Designing a minibinder for a Geomicrobium methyltransferase

This site on a Geomicrobium methyltransferase mixes aromatic side chains with acidic and basic ones. A binder has to cover the oily surfaces without stranding the charges beside them, a problem taken up here with a 76-residue minibinder. All structures and binding effects described are computed predictions, and none has been measured.

Target sequence: MYREGASYYDFLMNEAPYERWKMWVDERLHMTNKTGPQSILDVGCGTGTFMSLIMRDGHDATGVDVSEDMLAIADSKIRRETNQVPQLSCQNMAELSLPQTYDVITVLCDSLNYVIEEKDVQQALMKFYEHLNHDGMLLFDVHSIQKMTEEFPGFSYGDNDSAQSLIWNSYAIEDVHGAVEHELSFFEETSSGLYKRYDELHTQRSFAIDTYVSWLEEAGFAEISVVKDSHMNVQVIKMSGSSS

Starting binder: MKLDRRLIFIAIQYGISAYRDIKPELKKLLKEGKLTKEEVKKKFKEYLKEKEGIDLGDPFAKVAAKVILHLVKRSR

Modelled complex:
């Protein structure tokens, strides 16, 4: 395009993780013989990357996120990439209240892990059930409890790059099982020798698989399927019960 | 190449998670004096292709590889 080369192509391919979730949704739709456009709610939609992918396939997408800043970016990105007006709402997933129901609800890229309190996770799952059409499905991913207790705590990392440097420190939160805090500082060069600093704090929590399964059953879900990859995320595929 | 900060966050998390599974092979290469950042990046991409069916762009894989290399060198 402007400058041809592998780095420009690689830059454009930076969204490949979202394509994994897109493929997962496509597979589930195929397996349930659902053809044509679906109504899809993306909870924790962030900057709208996943929404843009599914909207280009003709799906009717709605996105929610707690961050107005993320939603502003999502609005601009989706209009640019799909030439469509996005449906976006600023809401907490534990208090989700939308005027319609959906065929598919997605909660991707560890978005559910940002809900720390057990009661709020349970309430979010109940809200997801309430916002699904009959035979609708909920797809979400969470970090395994092993990641949260064994892999992330104590992780410390620094990367000195001429254009973009970072400091990352992760630690367990005392007396809150399965909770971690990631402290990130990014330094982006603005001119020779000068940098703009961005700080991010990510507080996340996960639970054992059996706990999620129990909560999903209590919320009314049936046909709960758990897919473990060996290292990335615990992926849970759910279908709403057909009779209720 | 500059990645969006959210993608860096994701790439680092992928690196941490993948390290557990590819660690034995990388430790072997380290002991043989054959471990490089490019070799780590190659192993990470192969791992994700096998496990997830994903072909990742070089900037994302480069970040993850740096993290994996860091973890390998600091382990016993």
């Amino acid at each position: 395009m402007y400058r041809e080369g592998a780095s420009y192509y690689d830059f454009l391919m930076n969204e490949a993780p979202y394509e994994r979730w897109k493929m997962w949704v496509d597979e589930r739709l195929h397996m349930t013989n659902k053809t044509g456009p679906q109504s899809i709610l993306d909870v924790g939609c962030g900057t709208g990357t996943f929404m843009s992918l599914i909207m280009r396939d003709g799906h009717d997408a709605t996105g929610v996120d707690v961050s107005e800043d993320m939603l502003a970016i999502a609005d601009s990105k989706i209009r640019r990439e799909t030439n469509q007006v996005p449906q976006l709402s600023c809401q907490n997933m534990a208090e989700l209240s939308l005027p319609q129901t959906y065929d598919v609800i997605t909660v991707l890229c560890d978005s559910l892990n940002y809900v720390i309190e057990e009661k709020d996770v349970q309430q979010a799952l109940m809200k997801f059930y309430e916002h699904l059409n009959h035979d609708g499905m909920l797809l979400f991913d969470v970090h395994s409890i092993q990641k949260m207790t064994e892999e992330f705590p104590g992780f410390s990392y620094g990367d000195n790059d001429s254009a973009q440097s970072l400091i990352w420190n992760s630690y367990a939160i005392e007396d809150v099982h399965g909770a971690v805090e990631h402290e990130l500082s990014f330094f982006e060069e603005t001119s020779s020798g000068l940098y703009k600093r961005y700080d991010e704090l990510h507080t996340q929590r996960s639970f054992a698989i059996d706990t999620y399964v129990s909560w999903l059953e209590e919320a009314g879900f049936a046909e709960i399927s758990v897919v473990k990859d060996s290292h990335m995320n615990v992926q849970v595929i759910k279908m709403s019960g057909s009779s209720s | 190449m500059k990645l969006d900060r959210r993608l860096i966050f994701i790439a680092i998390q992928y690196g941490i998670s993948a390290y557990r599974d590819i660690k034995p092979e990388l430790k072997k290469l380290l002991k043989e004096g054959k471990l490089t950042k490019e070799e780590v990046k190659k192993k990470f991409k192969e791992y994700l292709k096998e496990k997830e069916g994903i072909d990742l762009g070089d900037p994302f894989a480069k970040v993850a590889a740096k993290v994996i290399l860091h973890l390998v060198k600091r382990s016993r």

Each round mutates the current lead, initially the starting binder, and is compared with it.

What happens with proline in place of the binder's Arg5, phenylalanine in place of Ile10 and tyrosine in place of Glu52? Predicted affinity is far lower, and the mutations are dropped. No reliable complex emerges, so only the old contacts offer clues. Arg5, in the first helix, forms salt bridges with the target's Glu188 and Glu200, while Glu52 pairs with target Arg20. Both charges disappear, and proline may also distort the helix.

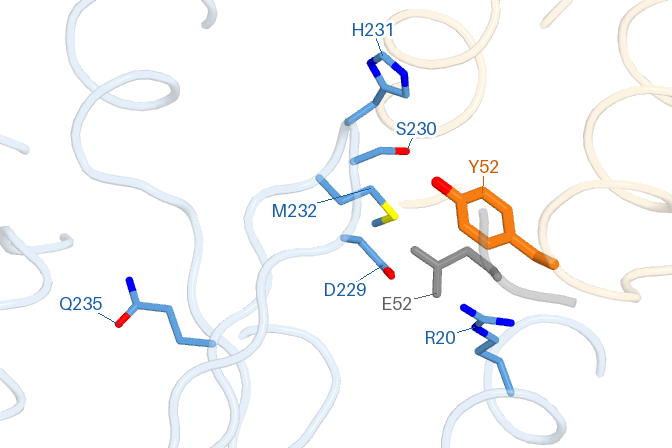
Tyrosine in place of Glu52 near target Arg20, Asp229 and His231, with old side chains gray, new ones orange and target residues blue in all close-ups. These views use one predicted model apiece and draw its polar contacts as dashes; the text counts only contacts that most of the models share.

How does the binder fare with glutamate in place of Arg5, leucine in place of Ile10 and tyrosine in place of Phe60? It is predicted to bind far more weakly, with no dependable pose, and is discarded. Ile10 only grazes target Tyr18, and Phe60 rests on target Pro17. The likeliest culprit is Glu5, which would face two target glutamates with a like charge.

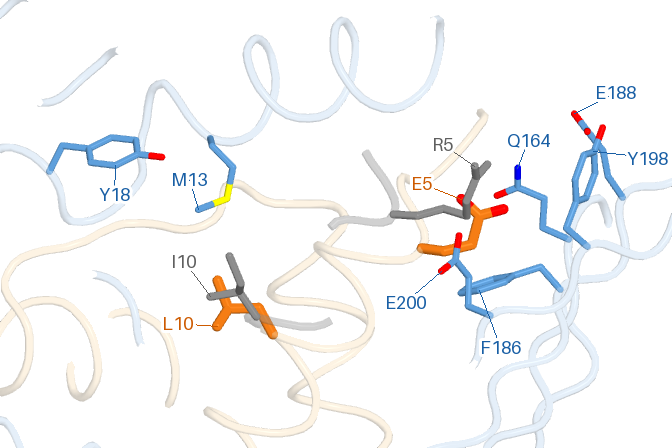
Glutamate in place of Arg5 and leucine in place of Ile10, with target Tyr18, Glu188 and Glu200.

What about asparagine in place of Phe9 and valine in place of Leu71? Predicted affinity decreases sharply, and neither is kept. Phe9 lies against the target's Trp168, His182, Leu184 and His202, and Leu71, in the third helix, against target Phe155. The new pose is uncertain, but both smaller side chains probably leave nonpolar surface uncovered.

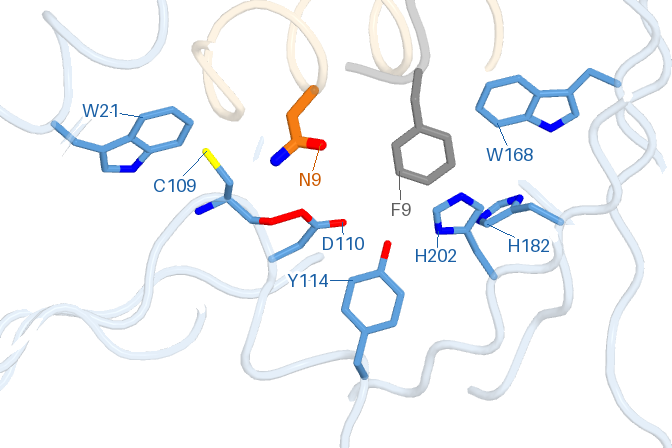
Asparagine in place of Phe9, laid onto the earlier design's pose, near target Trp168, His182 and His202.

What follows from tyrosine in place of Arg5, lysine in place of Phe9 and arginine in place of Lys51? The variant is far inferior by the score and is set aside, with its placement unresolved. Lys51 hardly reaches target Ser230, so suspicion falls on losing Arg5's salt bridges and exchanging the Phe9 ring for a charge.

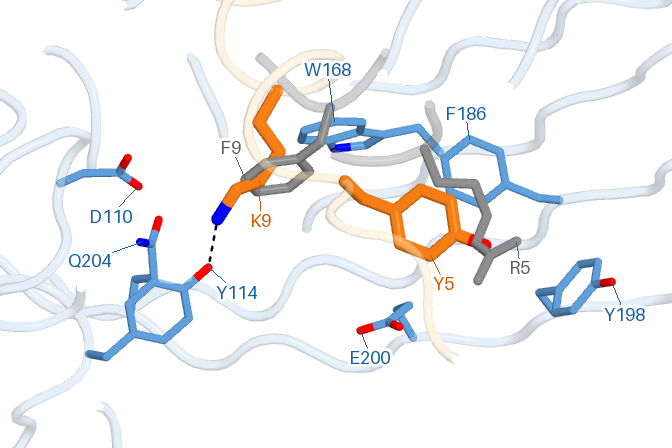
Lysine in place of Phe9 and tyrosine in place of Arg5, with target Trp168, Phe186 and Glu200.

Suppose lysine in place of Phe9 comes with tyrosine in place of both Ile16 and Phe60? Predicted affinity is much lower, no convincing pose forms, and the current lead stays. Besides losing the ring at position 9, the binder may be crowding target Phe152 and Phe155, which Ile16 normally contacts.

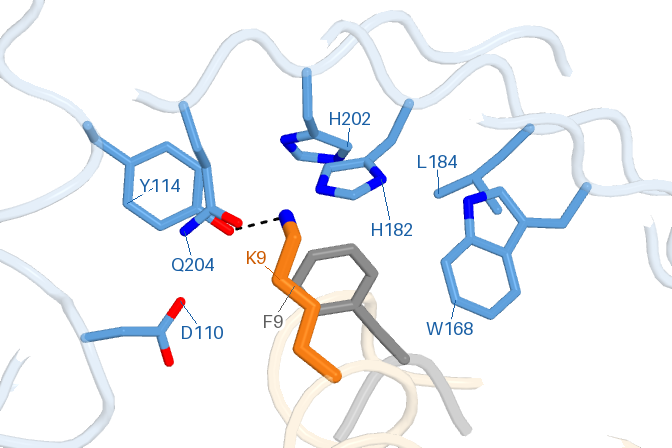
Lysine in place of Phe9, with target Trp168, His182, Leu184 and His202.

What is the effect of alanine in place of Glu52 and methionine in place of Ile54? Predicted affinity is about the same, so the pair is not adopted. Ala52, in the second helix, trades the salt bridge to target Arg20 for a backbone hydrogen bond, and Met54 leans on that arginine as isoleucine did. Removing an acid from beside target Asp229 may offset the lost bridge.

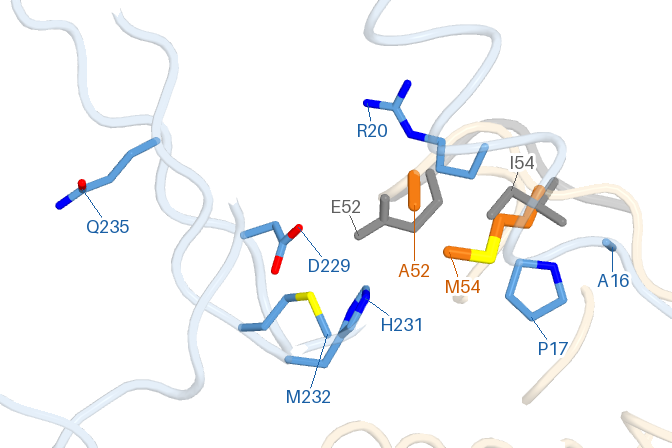
Alanine in place of Glu52 and methionine in place of Ile54, with target Arg20 and Asp229.

How do tryptophan in place of Arg5, lysine in place of Arg6 and lysine in place of Asp21 work together? The design is predicted to bind much more weakly and is rejected, lacking a trustworthy pose. Arg6 only brushes the target and Asp21 has no lasting contact, which points toward position 5. Tryptophan might cover target Phe186 and Tyr198, as arginine does, but cannot form salt bridges.

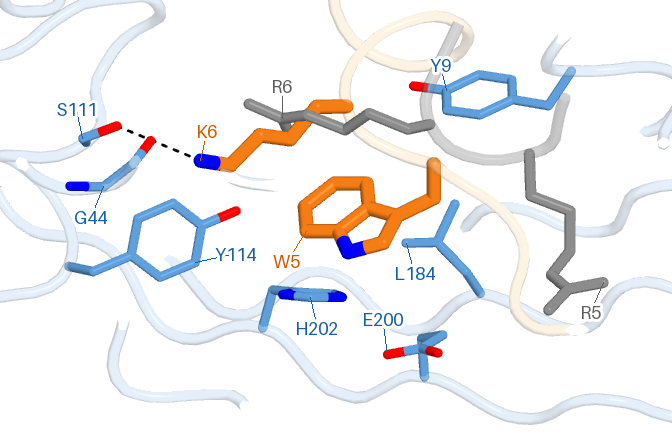
Tryptophan in place of Arg5 and lysine in place of Arg6, with target Tyr114, Leu184 and Glu200.

What if the only mutations are proline in place of Arg5 and tyrosine in place of Glu52? Predicted affinity falls steeply, again without a settled pose, and both are dropped. The first round's loss therefore does not require Phe10. Since the Glu52 salt bridge appears dispensable, proline is the stronger suspect, although tyrosine's bulk could contribute.

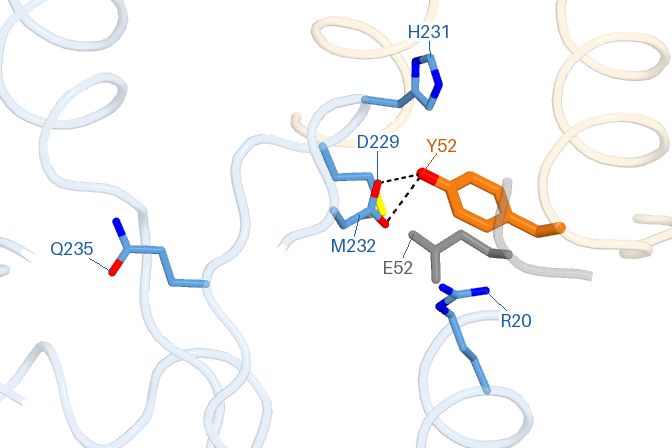
Tyrosine in place of Glu52, with target Arg20, Asp229 and Met232.

What comes of glycine in place of Ala18 and histidine in place of Leu71? The result is far inferior by the score and goes no further. With no credible complex to inspect, two explanations remain open. Glycine may loosen the first helix where Ala18 skims target Met232, and polar histidine may suit target Phe155 less well than leucine.

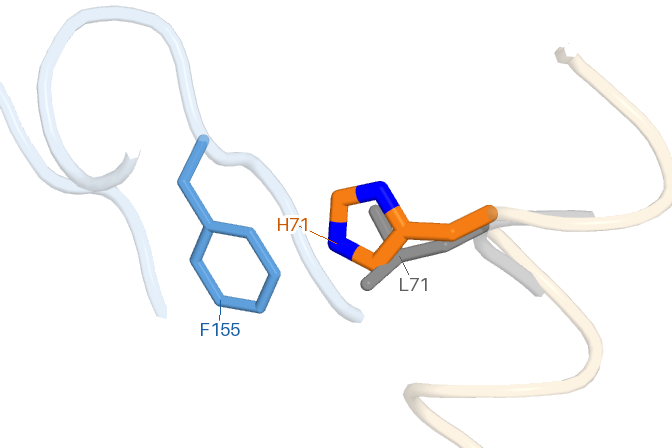
Histidine in place of Leu71, with target Phe155.

How does leucine in place of both Ser17 and Asp21 do? Predicted affinity is far lower, the docking is uncertain, and the current lead holds. Ser17 hydrogen-bonds to target Lys147 and sits against target Met232. Leucine cannot make that bond and may be too large for the space.

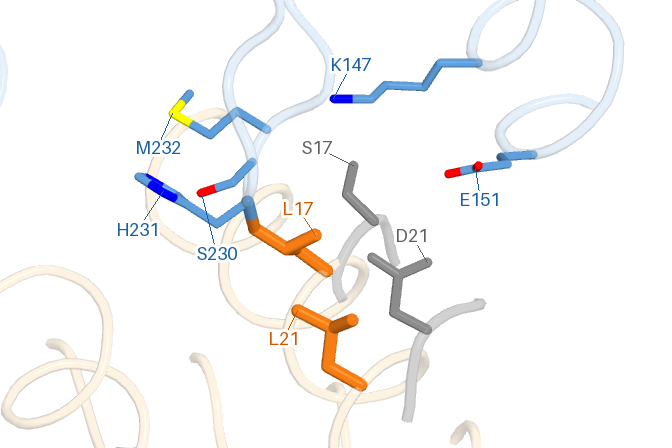
Leucines in place of Ser17 and Asp21, with target Lys147, Glu151 and Met232.

And leucine in place of Gln13 with isoleucine in place of Ser17? This binder is predicted to bind far more weakly and is not retained. Its pose is unreliable, but neither new side chain can hydrogen-bond to the target's His143 or Lys147 as the originals do, so those partners may go unsatisfied.

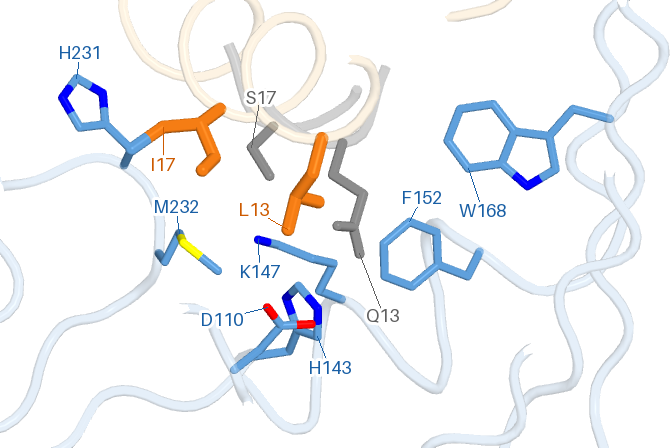
Leucine in place of Gln13 and isoleucine in place of Ser17, with target His143 and Lys147.

What happens with methionine in place of Ile8 and valine in place of Ile12? Predicted affinity increases, and this becomes the current lead. Met8 keeps isoleucine's contacts with target Gln164 and Phe186 and also reaches Leu166. Val12 stays on target Phe155 and Trp168 but gives up Tyr157 and Leu166. One helical turn apart, the longer and shorter side chains may share the space better, though neither is tested alone.

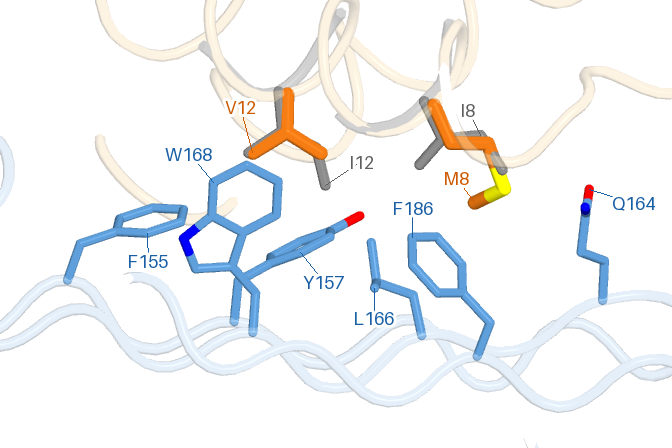
Valine in place of Ile12 and methionine in place of Ile8, with target Phe155, Leu166, Trp168 and Phe186.

How does this design respond to methionine in place of Arg5, tyrosine in place of Gln13 and methionine in place of Asp55? Predicted affinity decreases greatly, and the mutations are abandoned. The binder shifts. Met5 finds target Leu12, Leu184, Phe186 and His202 but makes no salt bridges. Tyr13 leaves target His143 to hydrogen-bond with the backbone of Ser230 and His231, while Met55 touches nothing consistently. The new contacts apparently cannot repay the lost ones.

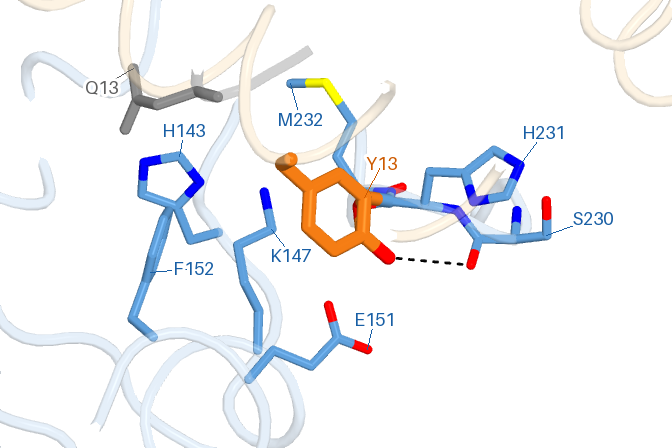
Tyrosine in place of Gln13, with target His143, Ser230 and His231.

What about glutamine in place of Leu7, phenylalanine in place of Ile10 and serine in place of Ala61? The design is predicted to bind more tightly and takes over as the current lead, keeping Met8 and Val12. Where leucine merely rested on target Asn14, Gln7 hydrogen-bonds to the backbone of Asn14 and Ala16. Phe10 adds target Pro17 to the existing Cys109 contact, and position 61 still has no regular partner. Gln7 and Phe10 plausibly explain the gain, but their shares are unknown.

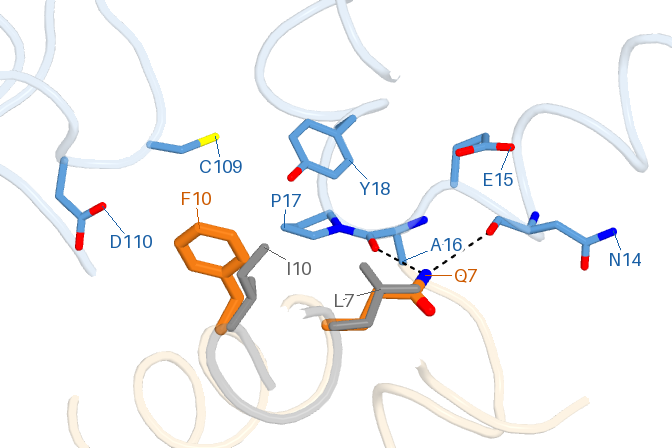
Phenylalanine in place of Ile10 and glutamine in place of Leu7, with target Asn14, Ala16, Pro17 and Cys109.

What results from lysine in place of Phe9, aspartate in place of Ser17 and serine in place of Gly57? Predicted affinity is lower, and the current lead stands. Lys9 gains a salt bridge with target Glu200 and touches Phe186, but loses His182 and His202. Asp17 pairs with target Lys147, yet gives up Met232 and a hydrogen bond to the His231 backbone. Position 57 still just grazes target Met13, and the binder's Gln13 loses its bond to His143. Two new salt bridges seem not to compensate for the disturbed fit.

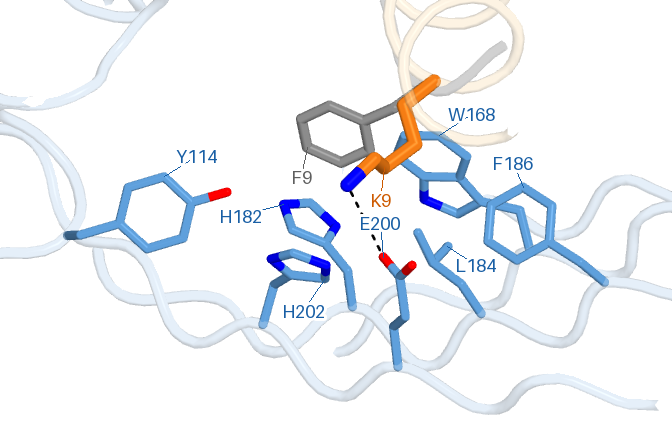
Lysine in place of Phe9, with target Trp168, His182, Glu200 and His202.

The best design overall carries Gln7, Met8, Phe10, Val12 and Ser61. Its modelled interface is confident, and its predicted affinity is far higher than the starting binder's.

Final binder: MKLDRRQMFFAVQYGISAYRDIKPELKKLLKEGKLTKEEVKKKFKEYLKEKEGIDLGDPFSKVAAKVILHLVKRSR

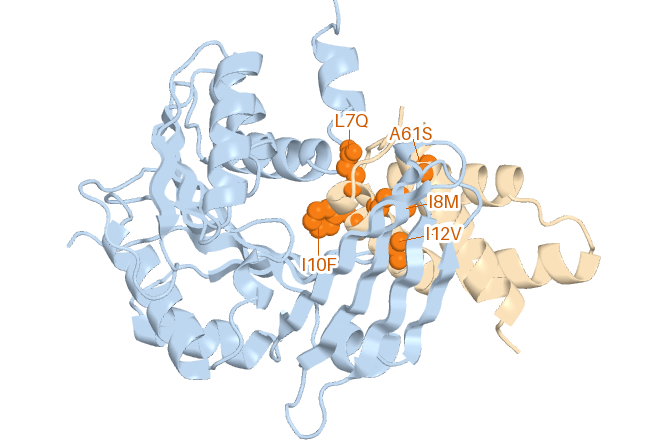
The final complex, with the target pale blue, the binder pale orange and side chains that differ from the start as orange spheres.

The predictions favor an interface carried mainly by the binder's first helix, with the caveat that every mutation was tested alongside others. Position 5 wants arginine for target Glu188 and Glu200, and position 9 a phenylalanine against Trp168 and its neighbors. Polar Gln13 and small, polar Ser17 suit target His143 and Lys147. Methionine at 8 with valine at 12 fits the target's nonpolar strand surface, while glutamine at 7 with phenylalanine at 10 suits the stretch from Asn14 to Pro17. Aliphatic Ile16 and Leu71 cover target Phe155, and positions 52 and 54 allow some variation. The computed results argue against removing the positive charge at 5, putting polar or charged groups at 9, placing bulky hydrophobic groups at 13 or 17, and trading close packing for extra salt bridges.